# A helical minibinder on orotate phosphoribosyltransferase

The binder covered a patch of *Brucella suis* orotate phosphoribosyltransferase where a threonine-bearing loop ran into a helix, bordered by further loops and charged side chains. All effects on binding described here were estimated from computed structures and have not been tested by experiment.

Target sequence: MNTDDVLAVFREAGAILEGHFILTSGLRSPVFLQKARVFMHADKTEKLCKALAEKIRAADLGPIDYVVGPAIGGLIPSYETSRHLGVPSVWVERENGVFRLRRFDVPKGARVVIVEDIVTTGLSIRETIDCMKDLGIEVVAAACIVDRSAGKADVGTRLISLAEYEVPAYPADKLPPELAAIPAVKPGSRNI

Starting binder, 64 residues: NLLKILKKFFEAYEAAGGDDEAIAMAFAAVAGESPEHAEFKEKYSDQELYELLKLYRRYAEENQ

Predicted complex (target, then binder):
């Protein structure tokens, strides 16, 4: 499964919004990704996470004891990916502003893969790695469905991505003609 | 005035709730508030900013 296949799944879910979007940076984009609309569909989630698990196996990381997902965005992809890997999944969740493994006892020296839905900055994965390090848990890799950084995010370990896709963004004074013809709207309102 | 800028980015980071896309959008919004914020954001990689925010958290906890 390549990037185009992943984007086709996102499009089928209605998770790819097309138009003229004003990003909070002031940049303009013809595309906005609404990732939650993918993972509400079990069949699409299965297809993507099975492919991610196959890519994780192909990376030859040695034993994997657990999959770790950062709440909330990582919960569904990490659980489904762990199902295809044949290992349990756990999650970190924020407690007093910091990710914690509140609900689980994972043995020291366990080998884990962190699974995220979408990587943009990579900072959710970095904070998850910090949490694992404090518990003596070994992170052997991170994985995601979509890497939006075009491989530029430094998540603090190897990143295995199913798709690499940088959403186009333009300065307001340098719009392509076809984008300039579309009325601009701000994403992230209730109508998106 | 460094601490004031760090406070802005820290509050944005916390409000994003650990969602990596929300973090990216929140940082861009704070950077867009002024040329001073934009210059600060361009000076540090996201990784470097994260390390600074961890230090700011410790500072803020010690001064509660």
């Amino acid at each position: 499964m390549n990037t185009d296949d992943v984007l086709a799944v996102f499009r089928e879910a209605g998770a790819i919004l097309e138009g003229h979007f004003i990003l909070t940076s002031g940049l303009r984009s013809p595309v906005f990704l609404q990732k939650a609309r993918v993972f509400m569909h079990a069949d699409k989630t299965e297809k993507l996470c099975k492919a991610l698990a196959e890519k994780i196996r192909a990376a030859d990381l040695g034993p994997i004891d657990y999959v770790v997902g950062p709440a909330i965005g990582g919960l569904i992809p990490s659980y489904e990916t762990s199902r295809h890997l044949g290992v349990p999944s756990v999650w970190v969740e924020r407690e007093n502003g910091v990710f914690r493994l509140r609900r689980f006892d994972v043995p020291k020296g366990a080998r884990v893969v962190i699974v995220e839905d979408i990587v943009t900055t990579g900072l959710s994965i970095r904070e998850t790695i910090d949490c694992m390090k404090d518990l003596g848990i070994e992170v052997v890799a991170a994985a995601c469905i979509v890497d939006r950084s075009a491989g530029k995010a430094d998540v603090g370990t190897r990143l295995i991505s199913l798709a690499e896709y940088e959403v186009p963004a333009y300065p307001a004074d340098k719009l392509p003609p076809e984008l300039a013809a579309i009325p601009a709207v701000k994403p992230g309102s209730r109508n998106i | 005035n460094l601490l004031k800028i760090l406070k802005k980015f820290f509050e944005a980071y916390e409000a994003a709730g650990g969602d990596d896309e929300a973090i990216a959008m929140a940082f861009a919004a704070v950077a867009g508030e002024s040329p001073e914020h934009a210059e600060f954001k361009e000076k540090y990689s996201d990784q470097e900013l994260y390390e600074l925010l961890k230090l700011y958290r410790r500072y803020a906890e010690e001064n509660q």

Each variant carried one swap in the binder and was compared with the baseline, the best design up to that point.

## The loop around target Thr120 and its flanks

The first variant changed aspartate 20 to histidine in binder helix 2. Asp20 had hydrogen-bonded to the target backbone from Thr120 through Ser124, and to the Thr121 side chain. For predicted binding, the swap was strongly detrimental. No reliable placement emerged, probably because a bulky ring could not replace a compact carboxylate among several backbone NH groups.

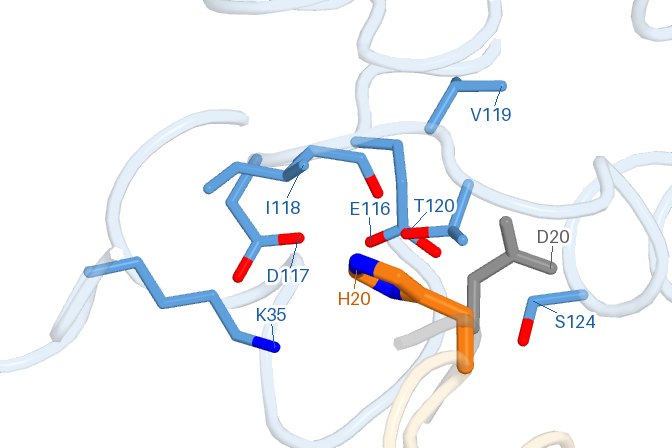
Aspartate 20 to histidine near target Ile118, Thr120 and Ser124, with the old side chain gray, the new one orange and target residues blue. Dashes in these pictures mark polar contacts in a single prediction; a bond that most other predictions lack is treated as absent in the text.

Alanine 24 to lysine replaced a helix 2 methyl group that had rested on target Thr120. The variant was predicted to lower affinity sharply. Its position on the target became uncertain, suggesting little room for a long, charged side chain.

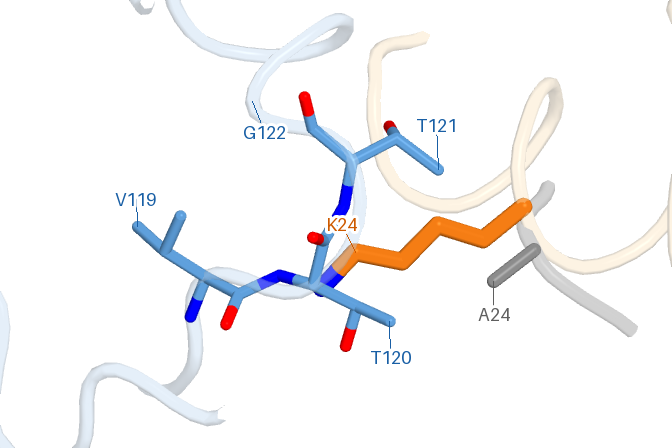
Alanine 24 to lysine, overlaid on the baseline pose, beside target Val119 through Gly122.

Glutamate 21 to lysine reversed a helix 2 charge that had paired with target Arg148 while lying against Ile118. The prediction was a much worse binder. The complex was poorly defined, plausibly because repulsion had replaced a salt bridge.

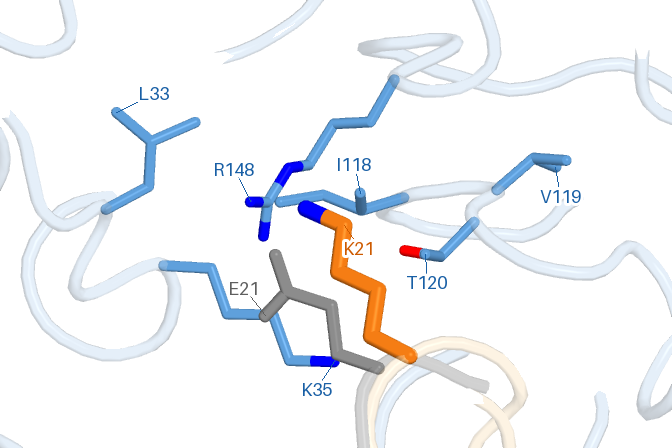
Glutamate 21 to lysine, overlaid on the baseline pose, with target Lys35, Ile118 and Arg148.

In helix 4 came tyrosine 50 to methionine. The tyrosine had lain across target Leu123, Arg126 and Glu127 and hydrogen-bonded to Asp130. The modelled interface was far poorer than the baseline's. No dependable pose was found; methionine presumably lacked both the broad ring and the hydroxyl that suited this partly polar helix face.

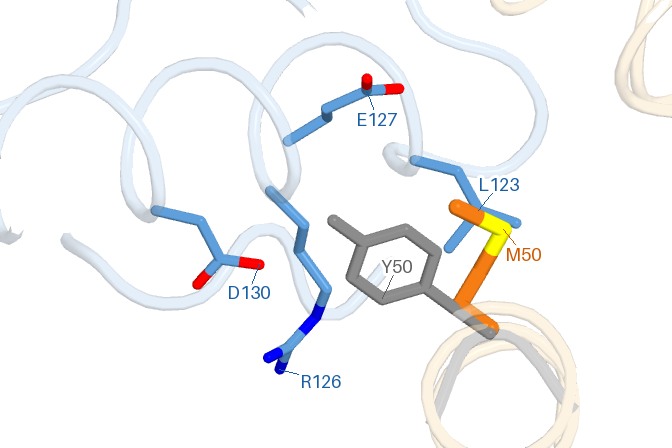
Tyrosine 50 to methionine, overlaid on the baseline pose, facing target Leu123, Arg126, Glu127 and Asp130.

Glutamate 21 to methionine put a neutral chain where the acid had met target Ile118 and Arg148. As far as predicted binding went, this was very harmful. The binder found no convincing position, which suggested that nonpolar contact could not compensate for the missing charge.

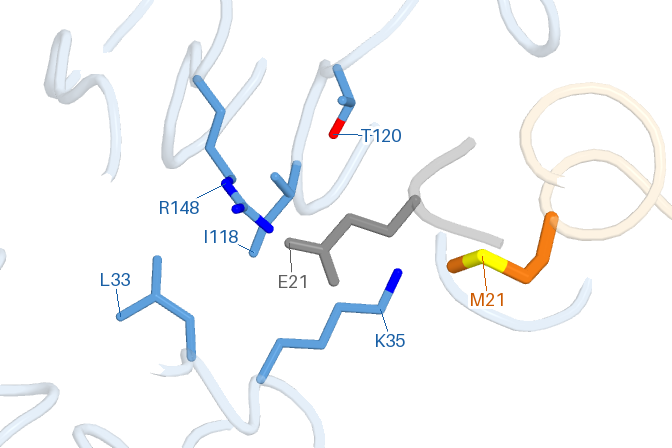
Glutamate 21 to methionine, overlaid on the baseline pose, near target Ile118 and Arg148.

Alanine 24 to phenylalanine enlarged the residue touching target Thr120. The computed effect was a steep fall in affinity. The pose was unresolved, as with lysine, pointing to bulk as the shared difficulty.

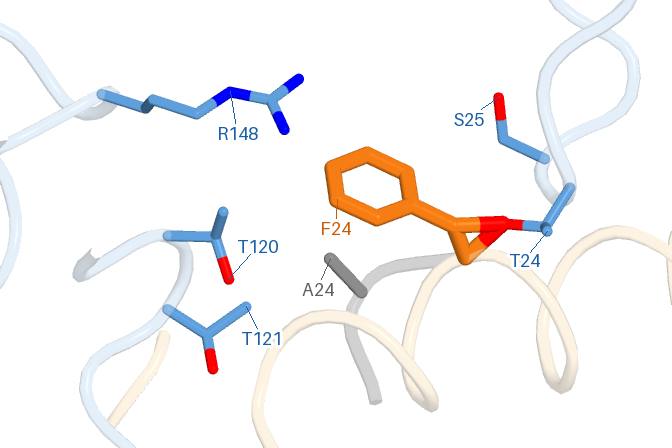
Alanine 24 to phenylalanine among target Thr24, Ser25, Thr120 and Arg148.

Aspartate 20 to leucine exchanged the group bonded to target Thr120 through Ser124 for a hydrocarbon of similar shape. A far weaker binder was predicted. No trustworthy complex formed, probably because leucine could accept none of the loop's hydrogen bonds.

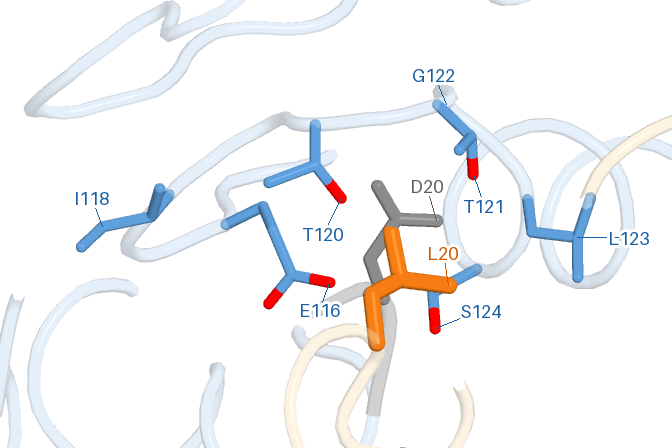
Aspartate 20 to leucine beside target Thr120 through Ser124.

Farther along helix 2, alanine 28 to valine added two methyl groups to a residue that had packed against target Ser25. The predicted interface fell well below the baseline's. The placement was doubtful; branching close to the backbone may have crowded the contact or strained the helix.

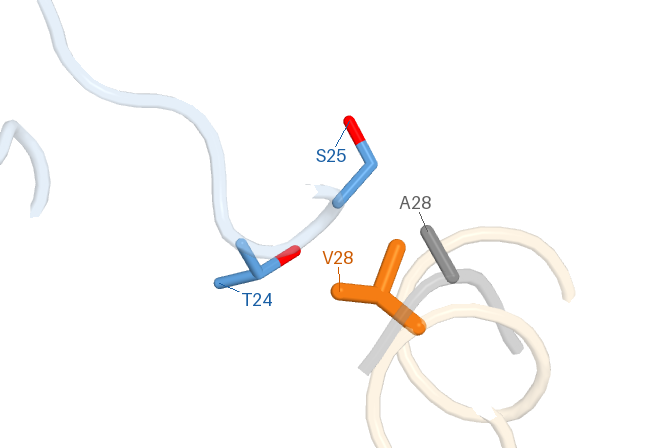
Alanine 28 to valine, overlaid on the baseline pose, next to target Thr24 and Ser25.

Aspartate 20 to lysine placed a positive charge where the acid had engaged the backbone of target Thr120 through Ser124. In the model, the swap was highly unfavorable for binding. Again no pose was secure. Backbone NH groups at the start of a helix commonly welcome an anion, which could explain all three results at this position.

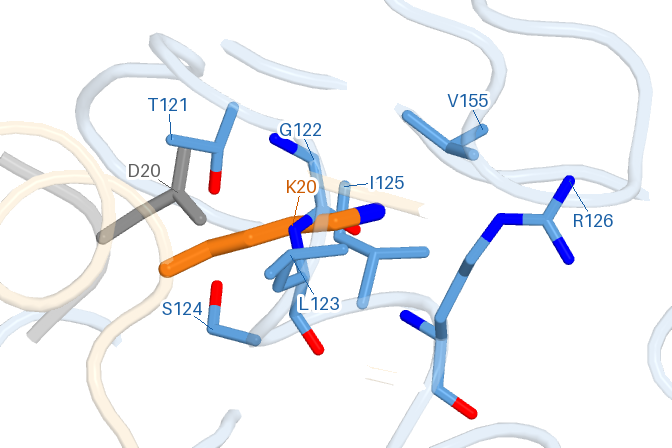
Aspartate 20 to lysine, overlaid on the baseline pose, near target Thr121 through Arg126.

Aspartate 46 to glycine removed a helix 4 side chain that had leaned on target Thr121 and Leu123. The variant was expected to lose much of its affinity. Its docking was indeterminate, perhaps through lost packing, a more flexible helix, or both.

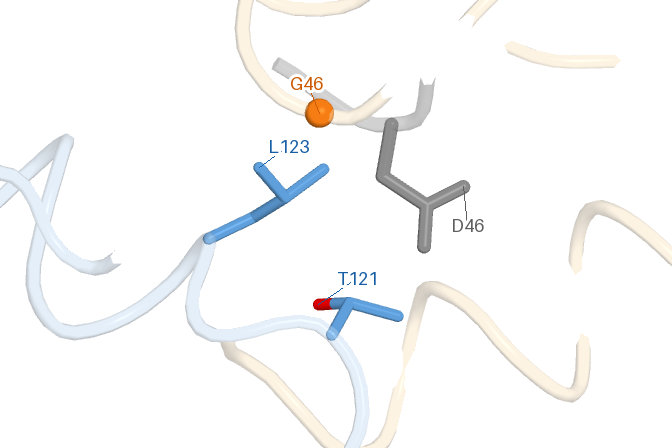
Aspartate 46 to glycine, overlaid on the baseline pose, with target Thr121 and Leu123.

## Helix 2 along target Ser25 and Leu123

Methionine 25 to aspartate altered a binder residue that had only grazed target Thr24. The model gave a better binder, and this became the baseline. Asp25 grazed the same threonine, so direct contacts did not explain the gain.

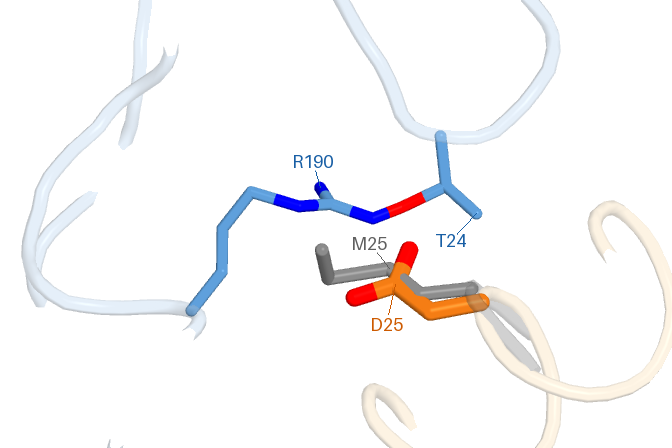
Methionine 25 to aspartate with target Thr24 and Arg190.

Isoleucine 23 to serine shortened a binder side chain that had packed against target Leu123. The computed interface was much worse than that of the new baseline. No clear binding mode remained, probably because a small polar residue could not cover the leucine.

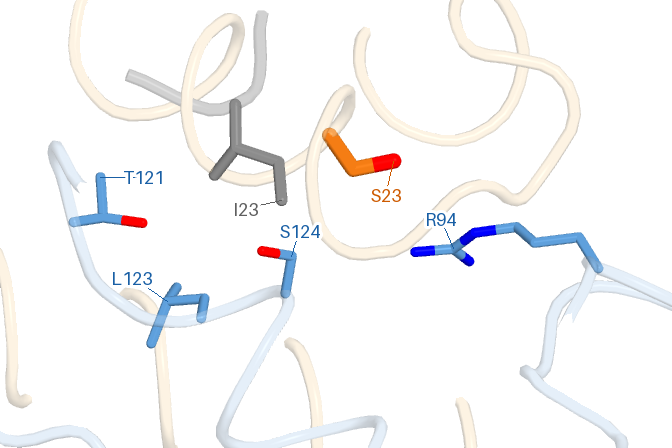
Isoleucine 23 to serine, overlaid on the baseline pose, near target Thr121, Leu123 and Ser124.

Alanine 28 to glutamate lengthened the binder residue lying on target Ser25. For predicted binding, the swap was beneficial, and it joined Asp25 in the baseline. Glu28 kept the Ser25 contact, while binder Gln47 gained packing and a backbone hydrogen bond with target Asp154. Unlike valine, glutamate is unbranched near the backbone and comfortable in helices, which may have let it fit, although the source of the gain was unclear.

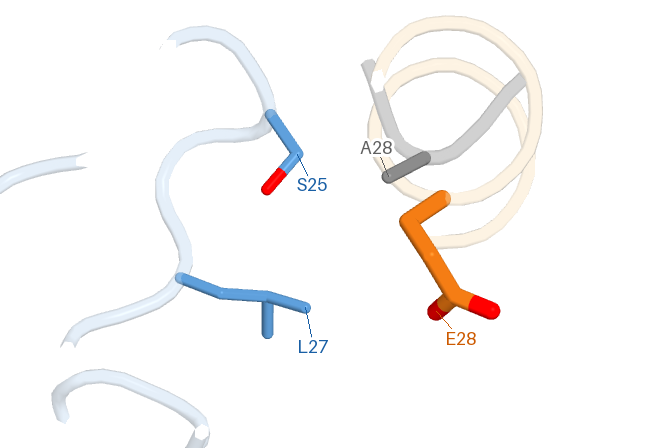
Alanine 28 to glutamate beside target Ser25 and Leu27.

Glycine 32 to alanine added a methyl group at a helix 2 position with no persistent target contact. The variant was predicted to weaken binding greatly. Ala32 brushed target Ser25, and a salt bridge that the baseline made between binder Glu14 and target Arg94 disappeared. Even this small addition may have shifted the binder's seating.

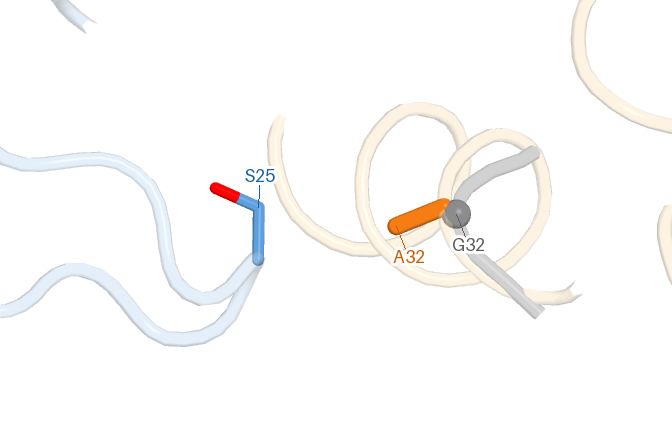
Glycine 32 to alanine near target Ser25.

## The start of helix 2 and the loop before it

Glycine 18 to proline stiffened a binder loop that had lightly touched target Arg94, Phe99 and Ser124. The result was a far worse predicted binder. Pro18 packed on target Ala71 and Phe99, but the Glu14 bridge to target Arg94 was lost, as was the packing of binder Glu21 on Lys35 and binder Asp46 on Leu123. Proline probably forced a loop shape that disturbed the wider fit.

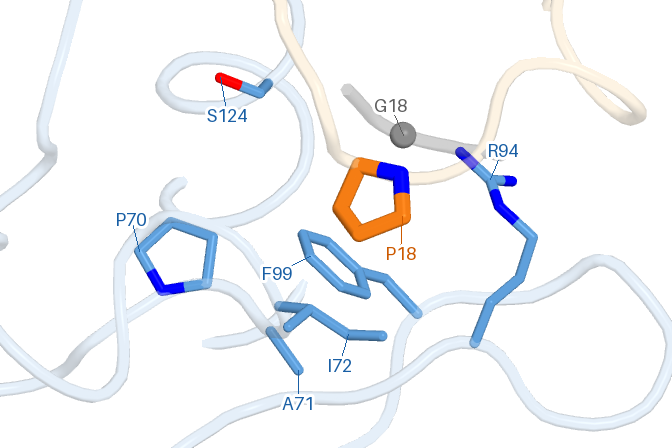
Glycine 18 to proline among target Ala71, Arg94, Phe99 and Ser124.

Glutamate 21 to arginine replaced an acid that, in this baseline, had packed on target Lys35 and Ile118 and formed salt bridges with Lys35 and Arg148. The modelled interface was far inferior to the baseline's. Arg21 made only a hydrogen bond to the backbone of target Leu33. Together with the lysine and methionine variants, this implied a need for negative charge here.

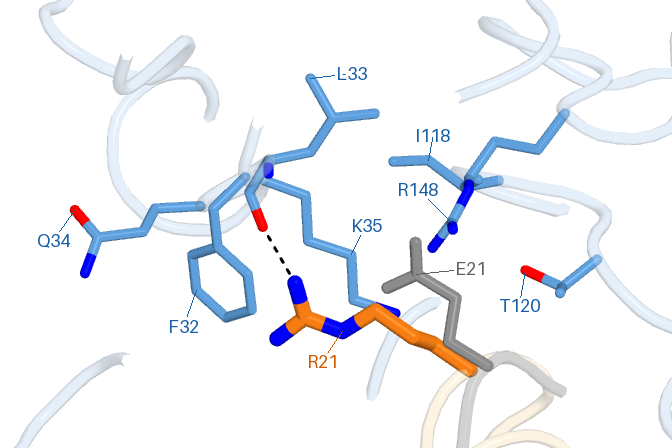
Glutamate 21 to arginine with target Leu33, Lys35, Ile118 and Arg148.

## Helix 4 beside target Arg126

Glutamine 47 to alanine trimmed a binder residue that had packed on target Arg126 and Asp154 and hydrogen-bonded to the Asp154 backbone. As far as predicted binding went, the swap was favorable, and it was kept. Ala47 still touched Arg126, but the Asp154 contacts vanished, along with the bond from binder Asp20 to the target Ser124 backbone. These losses did not explain the gain; alanine may have steadied the helix.

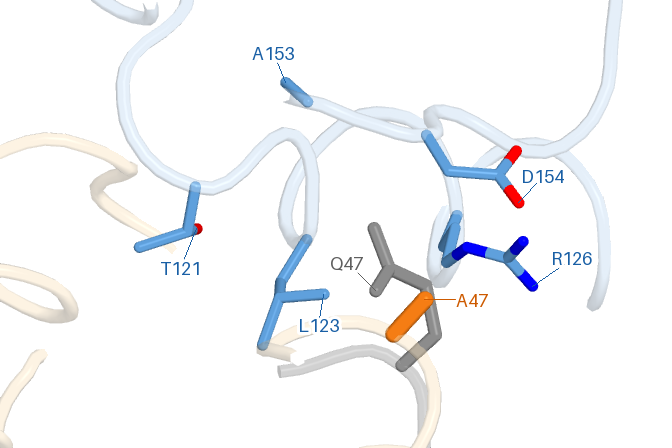
Glutamine 47 to alanine near target Arg126 and Asp154.

## The interface as a whole

The best design combined methionine 25 to aspartate, alanine 28 to glutamate and glutamine 47 to alanine. It had a confidently modelled interface and was predicted to bind far better than the starting design.

Final binder: NLLKILKKFFEAYEAAGGDDEAIADAFEAVAGESPEHAEFKEKYSDAELYELLKLYRRYAEENQ

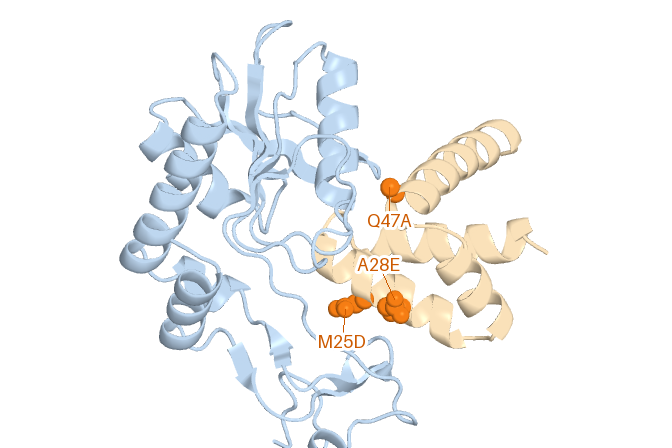
The final complex, with the target pale blue, the binder pale orange and the side chains that differ from the start as orange spheres.

The predictions favored two acidic anchors on the binder: Asp20 against the target backbone from Thr120 to Leu123, and Glu21 near target Lys35 and Arg148. They also favored covering target Leu123 with the binder's hydrophobic Ile23, its Asp46 side chain and the ring of Tyr50, whose hydroxyl reached target Asp130. Binder Tyr13 and Phe27 added to that cover, and binder Glu14 and Lys54 paired with target Arg94 and Asp130, though these four were never varied.

Around this core, the models preferred alanine at binder positions 24 and 47, acids at 25 and 28, and glycine at 18 and 32. They argued against neutral or positive replacements for either anchor, bulk at 24, valine at 28, proline at 18, even a methyl group at 32, and any thinning of the cover over target Leu123.